User: What surface does this nanobody cover on its target, a lectin MOA-related protein from Dehalococcoides?

Target: MKPLVMTAEEAFSILHKLHVKTIMIDDELLYYLTEEDWLPILKEASANLPQYQPDRFDCDNFSIAVIAHISEKYRLNSCGMARGESPQGYHAWNVILTEHGPKFFEPQTCTLFEFNGGGYSADMVYFG

Starting nanobody: EVQLVESGGGLVQPGGSLTLSCAASGSLSSMSALAWYRQAPGKKRELVAGIASDGNANYMDSVKGRFTISRDNAKNSVYLQMNSLRAEDTAVYYCAAQDFSGYTLKDYWGQGTLVTVSS

In silico complex, binder last:
Amino acid sequence: MKPLVMTAEEAFSILHKLHVKTIMIDDELLYYLTEEDWLPILKEASANLPQYQPDRFDCDNFSIAVIAHISEKYRLNSCGMARGESPQGYHAWNVILTEHGPKFFEPQTCTLFEFNGGGYSADMVYFG
Amino acid sequence: EVQLVESGGGLVQPGGSLTLSCAASGSLSSMSALAWYRQAPGKKRELVAGIASDGNANYMDSVKGRFTISRDNAKNSVYLQMNSLRAEDTAVYYCAAQDFSGYTLKDYWGQGTLVTVSS
């Protein structure tokens, strides 16, 4: 598959307009996909993850595992971590960049939804 | 095409229990996410509990320890056991599924079942 590209400046501007307080983007270019192309990758990345275990494998570990899988196998840097308020309390999950902008992904339940949707509100986004 | 049908709602006293059921009239992929949402009058719809096909579940903070989500993959069904009910749990509860069918994302919603917690 052939990734799309945006600059870190473009991604920062998008996230800033979405009211994310803390934005960290490590690379100058972000290689991302259409939503359609993300779907099989997100299914693969969330498959066979360990069961939730407080402090040992919890929300941040789910997010990290997804990022690592995608980075290692697909060389994409456009799946990052989000942190913020959620129905589960203060929580960590994933953000992906698509042709329609950023989307939220809950790795614990393999659920893709709109940015700031589902009761999730990101105050921090990190793309490595 | 999948239809989700909820059942089990009703009137219950505070401290009581209810079990909500949701049956899919169709086949969902093994990777489908199943969830219960609720919407109280004048409030936005919120995730109550979700469960992945491998049994990983998450819960909204206010229901942890009181509610339990479970799924029966053979019946394409999801359940919500609600214990120690409180007035603030009064809402219309919706079953939802998100199915990643190849390169297509499909969202399914039930019609909702009313839960009223009142003395």

Reply: It covers a helical face bearing target residues E36, L39 and K43, a strand running from C110 to L112, and loops around Q51 and P87. All structures and outcomes here are computed, not measured. Numbering is sequential along each chain, with no antibody scheme. Each nanobody variant is compared with the parent sequence, the best design so far.

User: What does N to V at position 56 do?

Reply: Predicted binding is weaker. In CDR2, N56 rests against target Q51 and F62 and hydrogen-bonds to the backbone of Y52. The variant has no reliable pose, but valine's side chain cannot form that bond, a plausible reason.

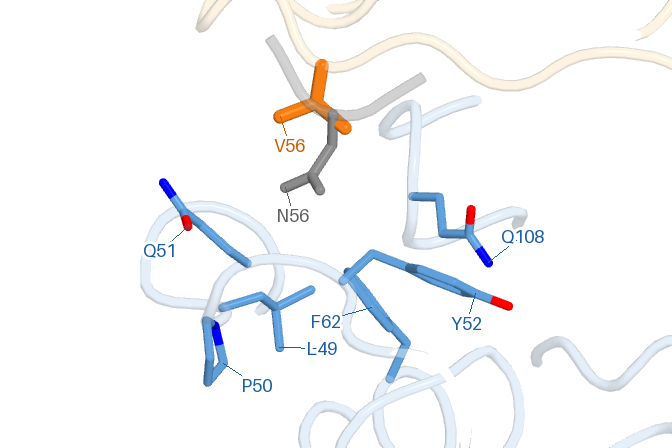
N to V at position 56, with the old side chain gray, the new one orange, and target residues including Q51, Y52 and F62 blue. These views use one predicted model apiece and draw its polar contacts as dashes; some don't hold up in repeat predictions, and the text doesn't count them.

User: And N to I at position 56?

Reply: This substitution is computed to be unfavorable. Its placement is uncertain, though a larger hydrophobic surface apparently cannot replace asparagine's bond to the target backbone.

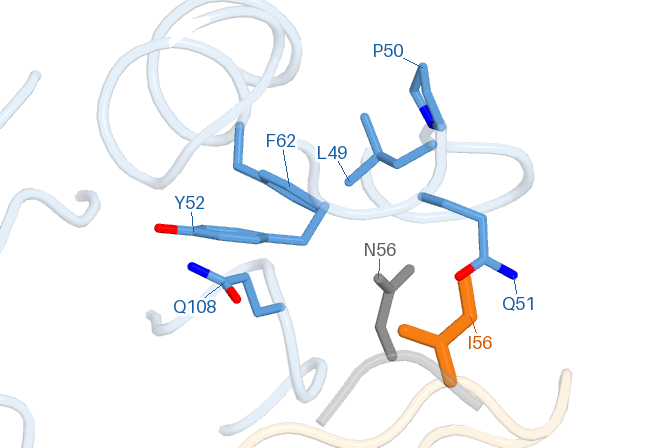
N to I at position 56, near target Q51, Y52 and F62.

User: What about G to Y at position 102?

Reply: The variant is expected to be a weaker binder. G102 in CDR3 only grazes target L39 and P40. Tyrosine's contacts are unresolved; it may crowd the helix or restrict a turn that glycine allows.

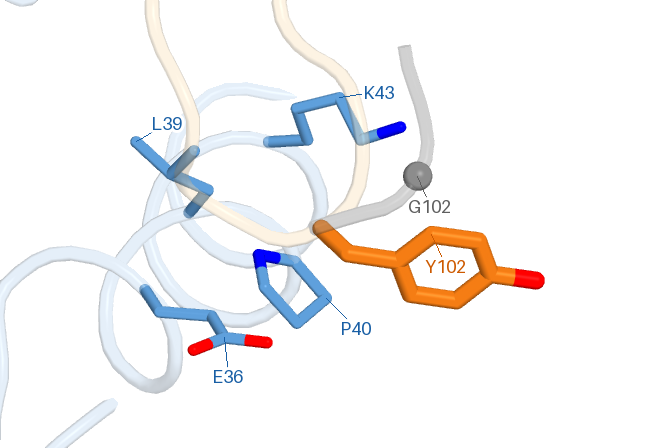
G to Y at position 102, overlaid on the parent pose beside target L39 and P40.

User: How does N to D at position 56 fare?

Reply: It is predicted to destabilize the complex, and no dependable pose emerges. Aspartate keeps asparagine's shape but adds charge and loses the hydrogen-bond donor. All three replacements lack that donor, suggesting that the bond to the target backbone matters.

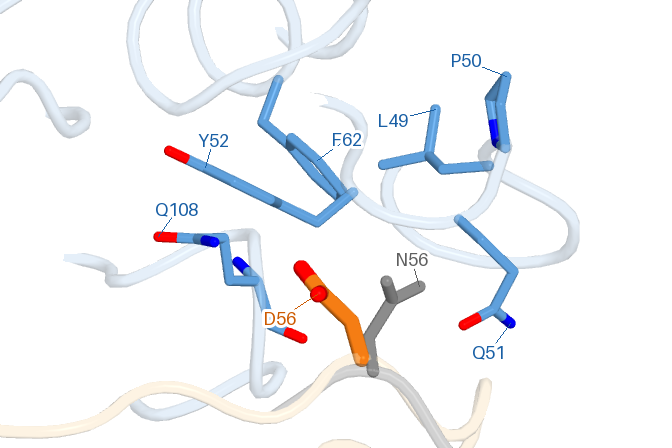
N to D at position 56, overlaid on the parent pose near target Q51 and Y52.

User: Suppose we combine M to S at position 31 with A to S at position 52?

Reply: Together they give weaker predicted binding. M31 in CDR1 lies against target K43, and A52 in CDR2 against target T109. Serines might weaken this nonpolar packing, but their contacts are uncertain, and the pair cannot tell us which is responsible.

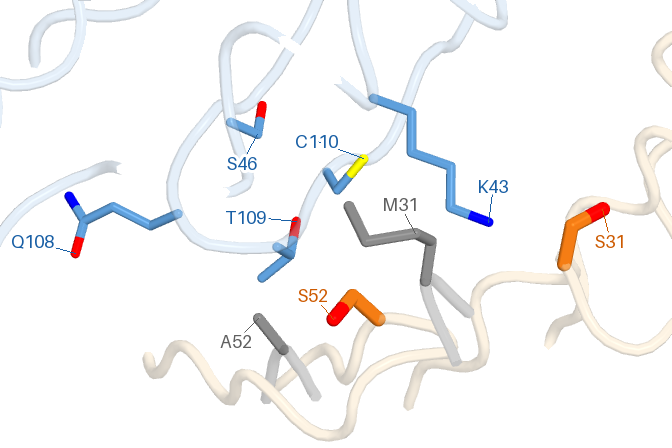
M to S at position 31 and A to S at position 52, with target K43 and T109.

User: What happens with L to N at position 105?

Reply: The change is computed to be unfavorable. L105 in CDR3 nestles against target L39 and L112. The variant cannot be placed reliably, but a small polar amide probably suits those two leucines poorly.

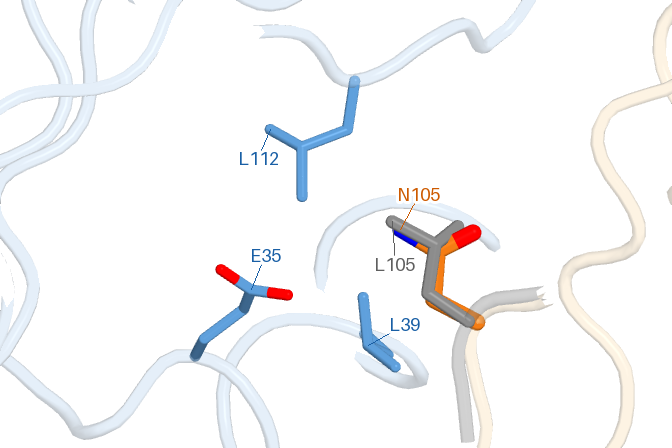
L to N at position 105, overlaid on the parent pose beside target E35, L39 and L112.

User: And Y to F at position 59 with G to Y at position 102?

Reply: This variant is expected to be a weaker binder. Y59 in CDR2 only brushes target P87 and Q88, as G102 does the target helix, and the new arrangement is uncertain. The substitution at 102 is unfavorable alone, so the effect of removing the hydroxyl at 59 remains unknown.

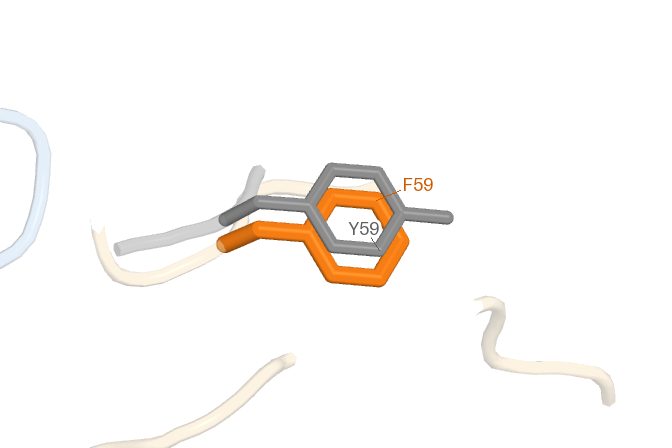
Y to F at position 59, with no target residue close enough to draw.

User: What does M to F at position 31 do?

Reply: Predicted binding is about the same, so the parent sequence stays. Methionine's contact with target K43 disappears and phenylalanine finds no lasting partner, while binder A33 gains packing against target T111. The methionine contact seems dispensable.

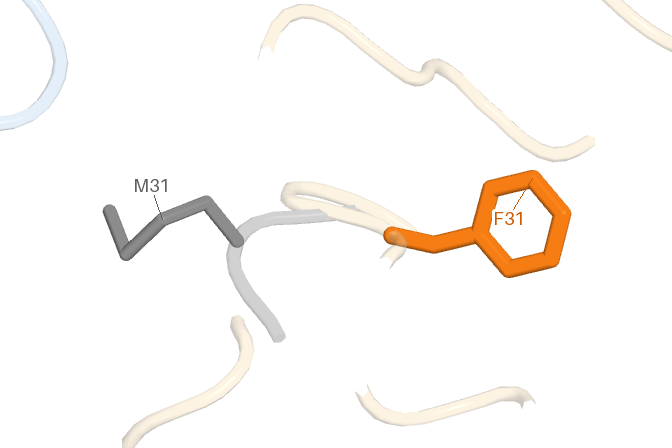
M to F at position 31, with the old binder overlaid on the new pose and no target residue close enough to draw.

User: How about D to N at position 54?

Reply: It is predicted to stabilize the complex and is carried forward. This CDR2 residue keeps its backbone hydrogen bond to target Q51 and adds a side-chain bond to the backbone of L49, probably because the amide can donate where aspartate cannot. Elsewhere, binder S32 meets target C110, binder F100 meets target F105 and L112, and binder M31 leaves target K43.

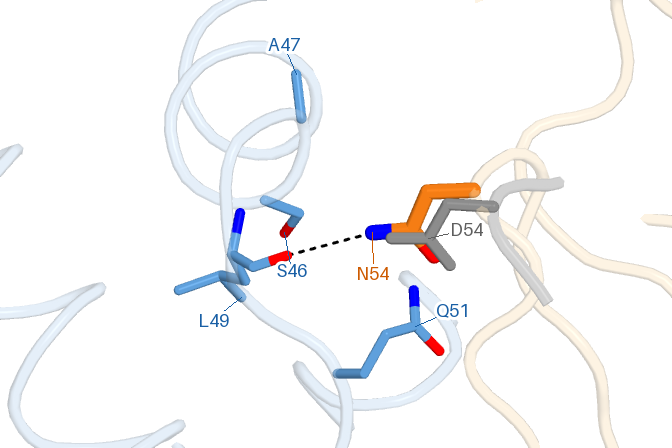
D to N at position 54, beside target A47, L49 and Q51.

User: What about Y to R at position 103?

Reply: Predicted binding is stronger, making this the parent sequence. Like tyrosine, arginine at this CDR3 position lies against target E36, but it adds salt bridges to E36 and D37. Matching that acidic patch likely explains the gain. Binder N58 also picks up contact with target T109.

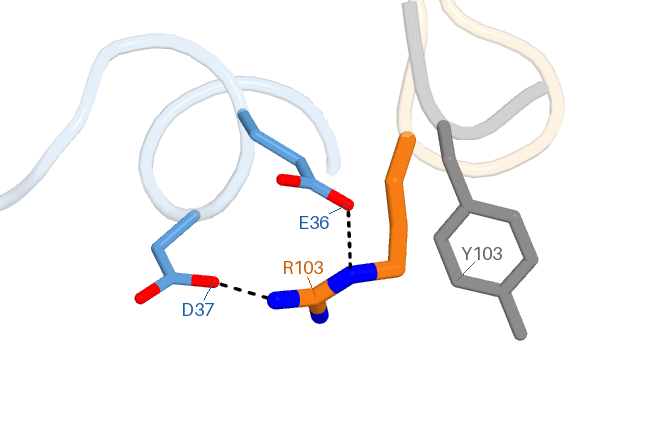
Y to R at position 103, with target E36 and D37.

User: And S to N at position 32?

Reply: This substitution is computed to be favorable and is kept. Serine in CDR1 simply touches target C110; the longer asparagine also hydrogen-bonds to its backbone. That bond may outweigh the packing binder F100 loses with target K43, F105 and C110.

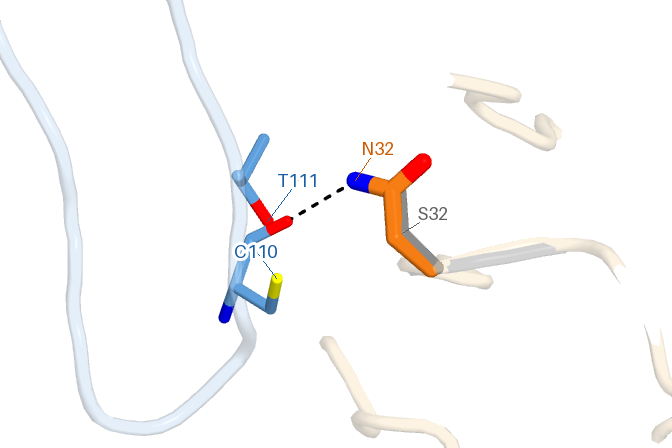
S to N at position 32, beside target C110 and T111.

User: How does Q to F at position 98 fare?

Reply: Predicted binding is far weaker. Q98 in CDR3 lies along target T111 and L112 and hydrogen-bonds to the L112 backbone. No trustworthy pose emerges, but phenylalanine cannot supply that bond and may be too bulky here.

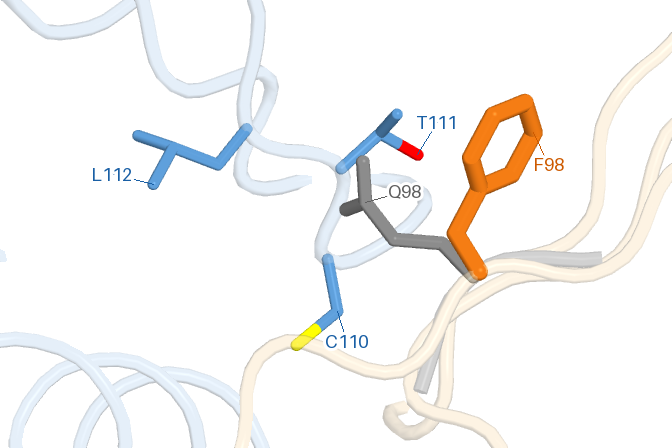
Q to F at position 98, overlaid on the parent pose by target T111 and L112.

User: What does A to S at position 52 do alone?

Reply: It is computed to be roughly neutral, and alanine stays. Both small side chains sit against target T109, and the hydroxyl gains no hydrogen bond to the target.

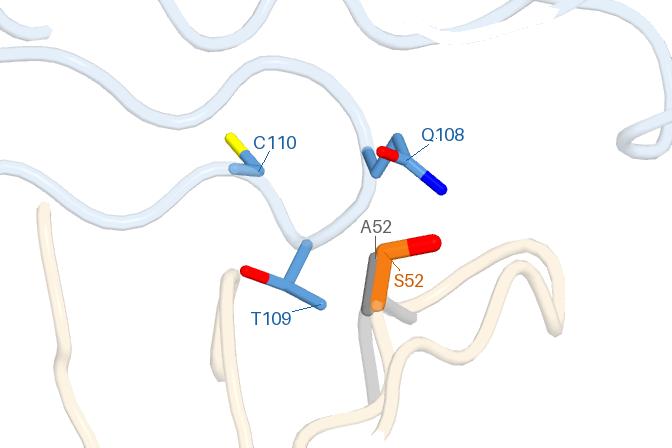
A to S at position 52, near target Q108, T109 and C110.

User: And N to D at position 32?

Reply: Expected binding is essentially unchanged, so asparagine remains. Aspartate trades the contacts with target C110 for packing and a salt bridge with K43. Binder F100 gains contact with target L42, F105 and C110, while binder R103 loses its bridge to target D37. These changes may cancel out.

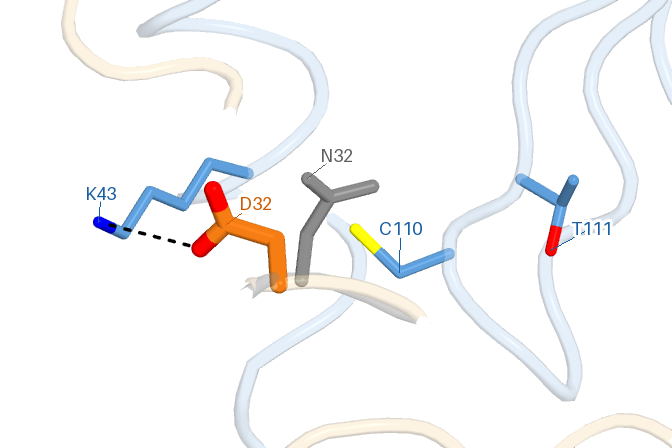
N to D at position 32, with target K43, C110 and T111.

User: What about Q to Y at position 98?

Reply: It is predicted to destabilize the complex severely. Tyrosine's contacts cannot be assigned, but with both rings faring badly, glutamine's slim, flexible reach to the backbone of target L112 seems important.

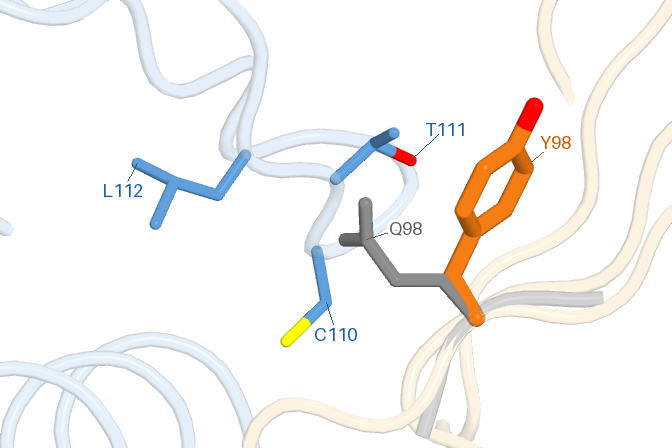
Q to Y at position 98, overlaid on the parent pose by target T111 and L112.

User: What happens with R to Y at position 103 plus L to Y at position 105?

Reply: The variant is expected to be a stronger binder, and both substitutions are kept. Y103 gives up arginine's salt bridges but still rests against target E36, adding a backbone-to-backbone hydrogen bond. Where leucine touches only target L112, Y105 spans E35, L112 and F113. Its backbone bonds to target E35, and its hydroxyl to both backbone and side chain of target E114. Binder T104 also bonds to target E35, while binder N56 loses contact with target F62. A ring with a polar tip plausibly suits this mixed surface, though neither substitution is tested alone in this parent sequence.

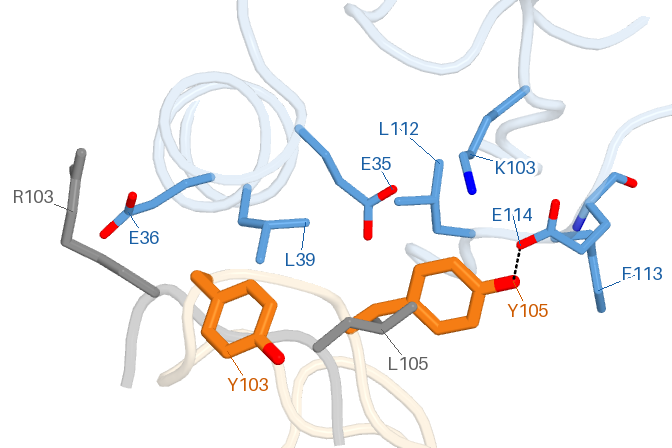
R to Y at position 103 and L to Y at position 105, with target E35, E36, L112, F113 and E114.

User: Which design comes out best overall?

Reply: That variant, with far stronger predicted binding than the start. Its net substitutions are S to N at position 32, D to N at position 54 and L to Y at position 105.

Final nanobody: EVQLVESGGGLVQPGGSLTLSCAASGSLSSMNALAWYRQAPGKKRELVAGIASNGNANYMDSVKGRFTISRDNAKNSVYLQMNSLRAEDTAVYYCAAQDFSGYTYKDYWGQGTLVTVSS

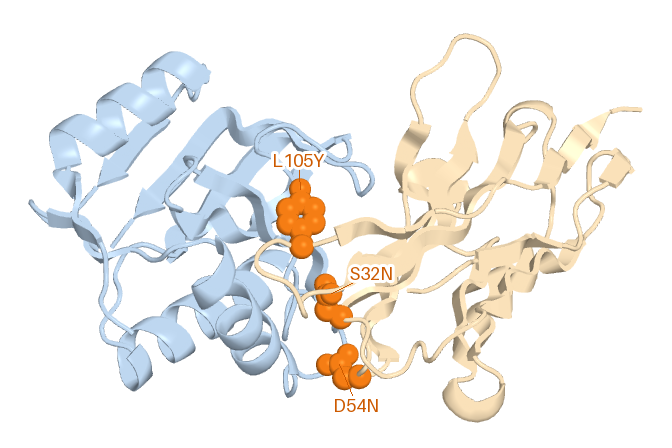
The final complex, with the target pale blue, the binder pale orange, and side chains that differ from the start as orange spheres.

User: So what does this target want from a binder?

Reply: The predictions favor amides that reach exposed target backbone. In the final model, binder N32 bonds to target C110 and Q98 to target L112. Binder N54 and N56 have shifted partners, to target A47 and to target L49 and P50, respectively.

They also favor a small residue at binder position 52, F100 against the target's leucines, and tyrosine at 105 paired with tyrosine at 103. With leucine at 105, arginine is preferred at 103. Aspartate is tolerated at 32, where it reaches target K43, but is less favorable than asparagine at 54 and 56. The predictions argue against valine or isoleucine at 56, tyrosine at 102, asparagine at 105 and, above all, aromatic rings at 98.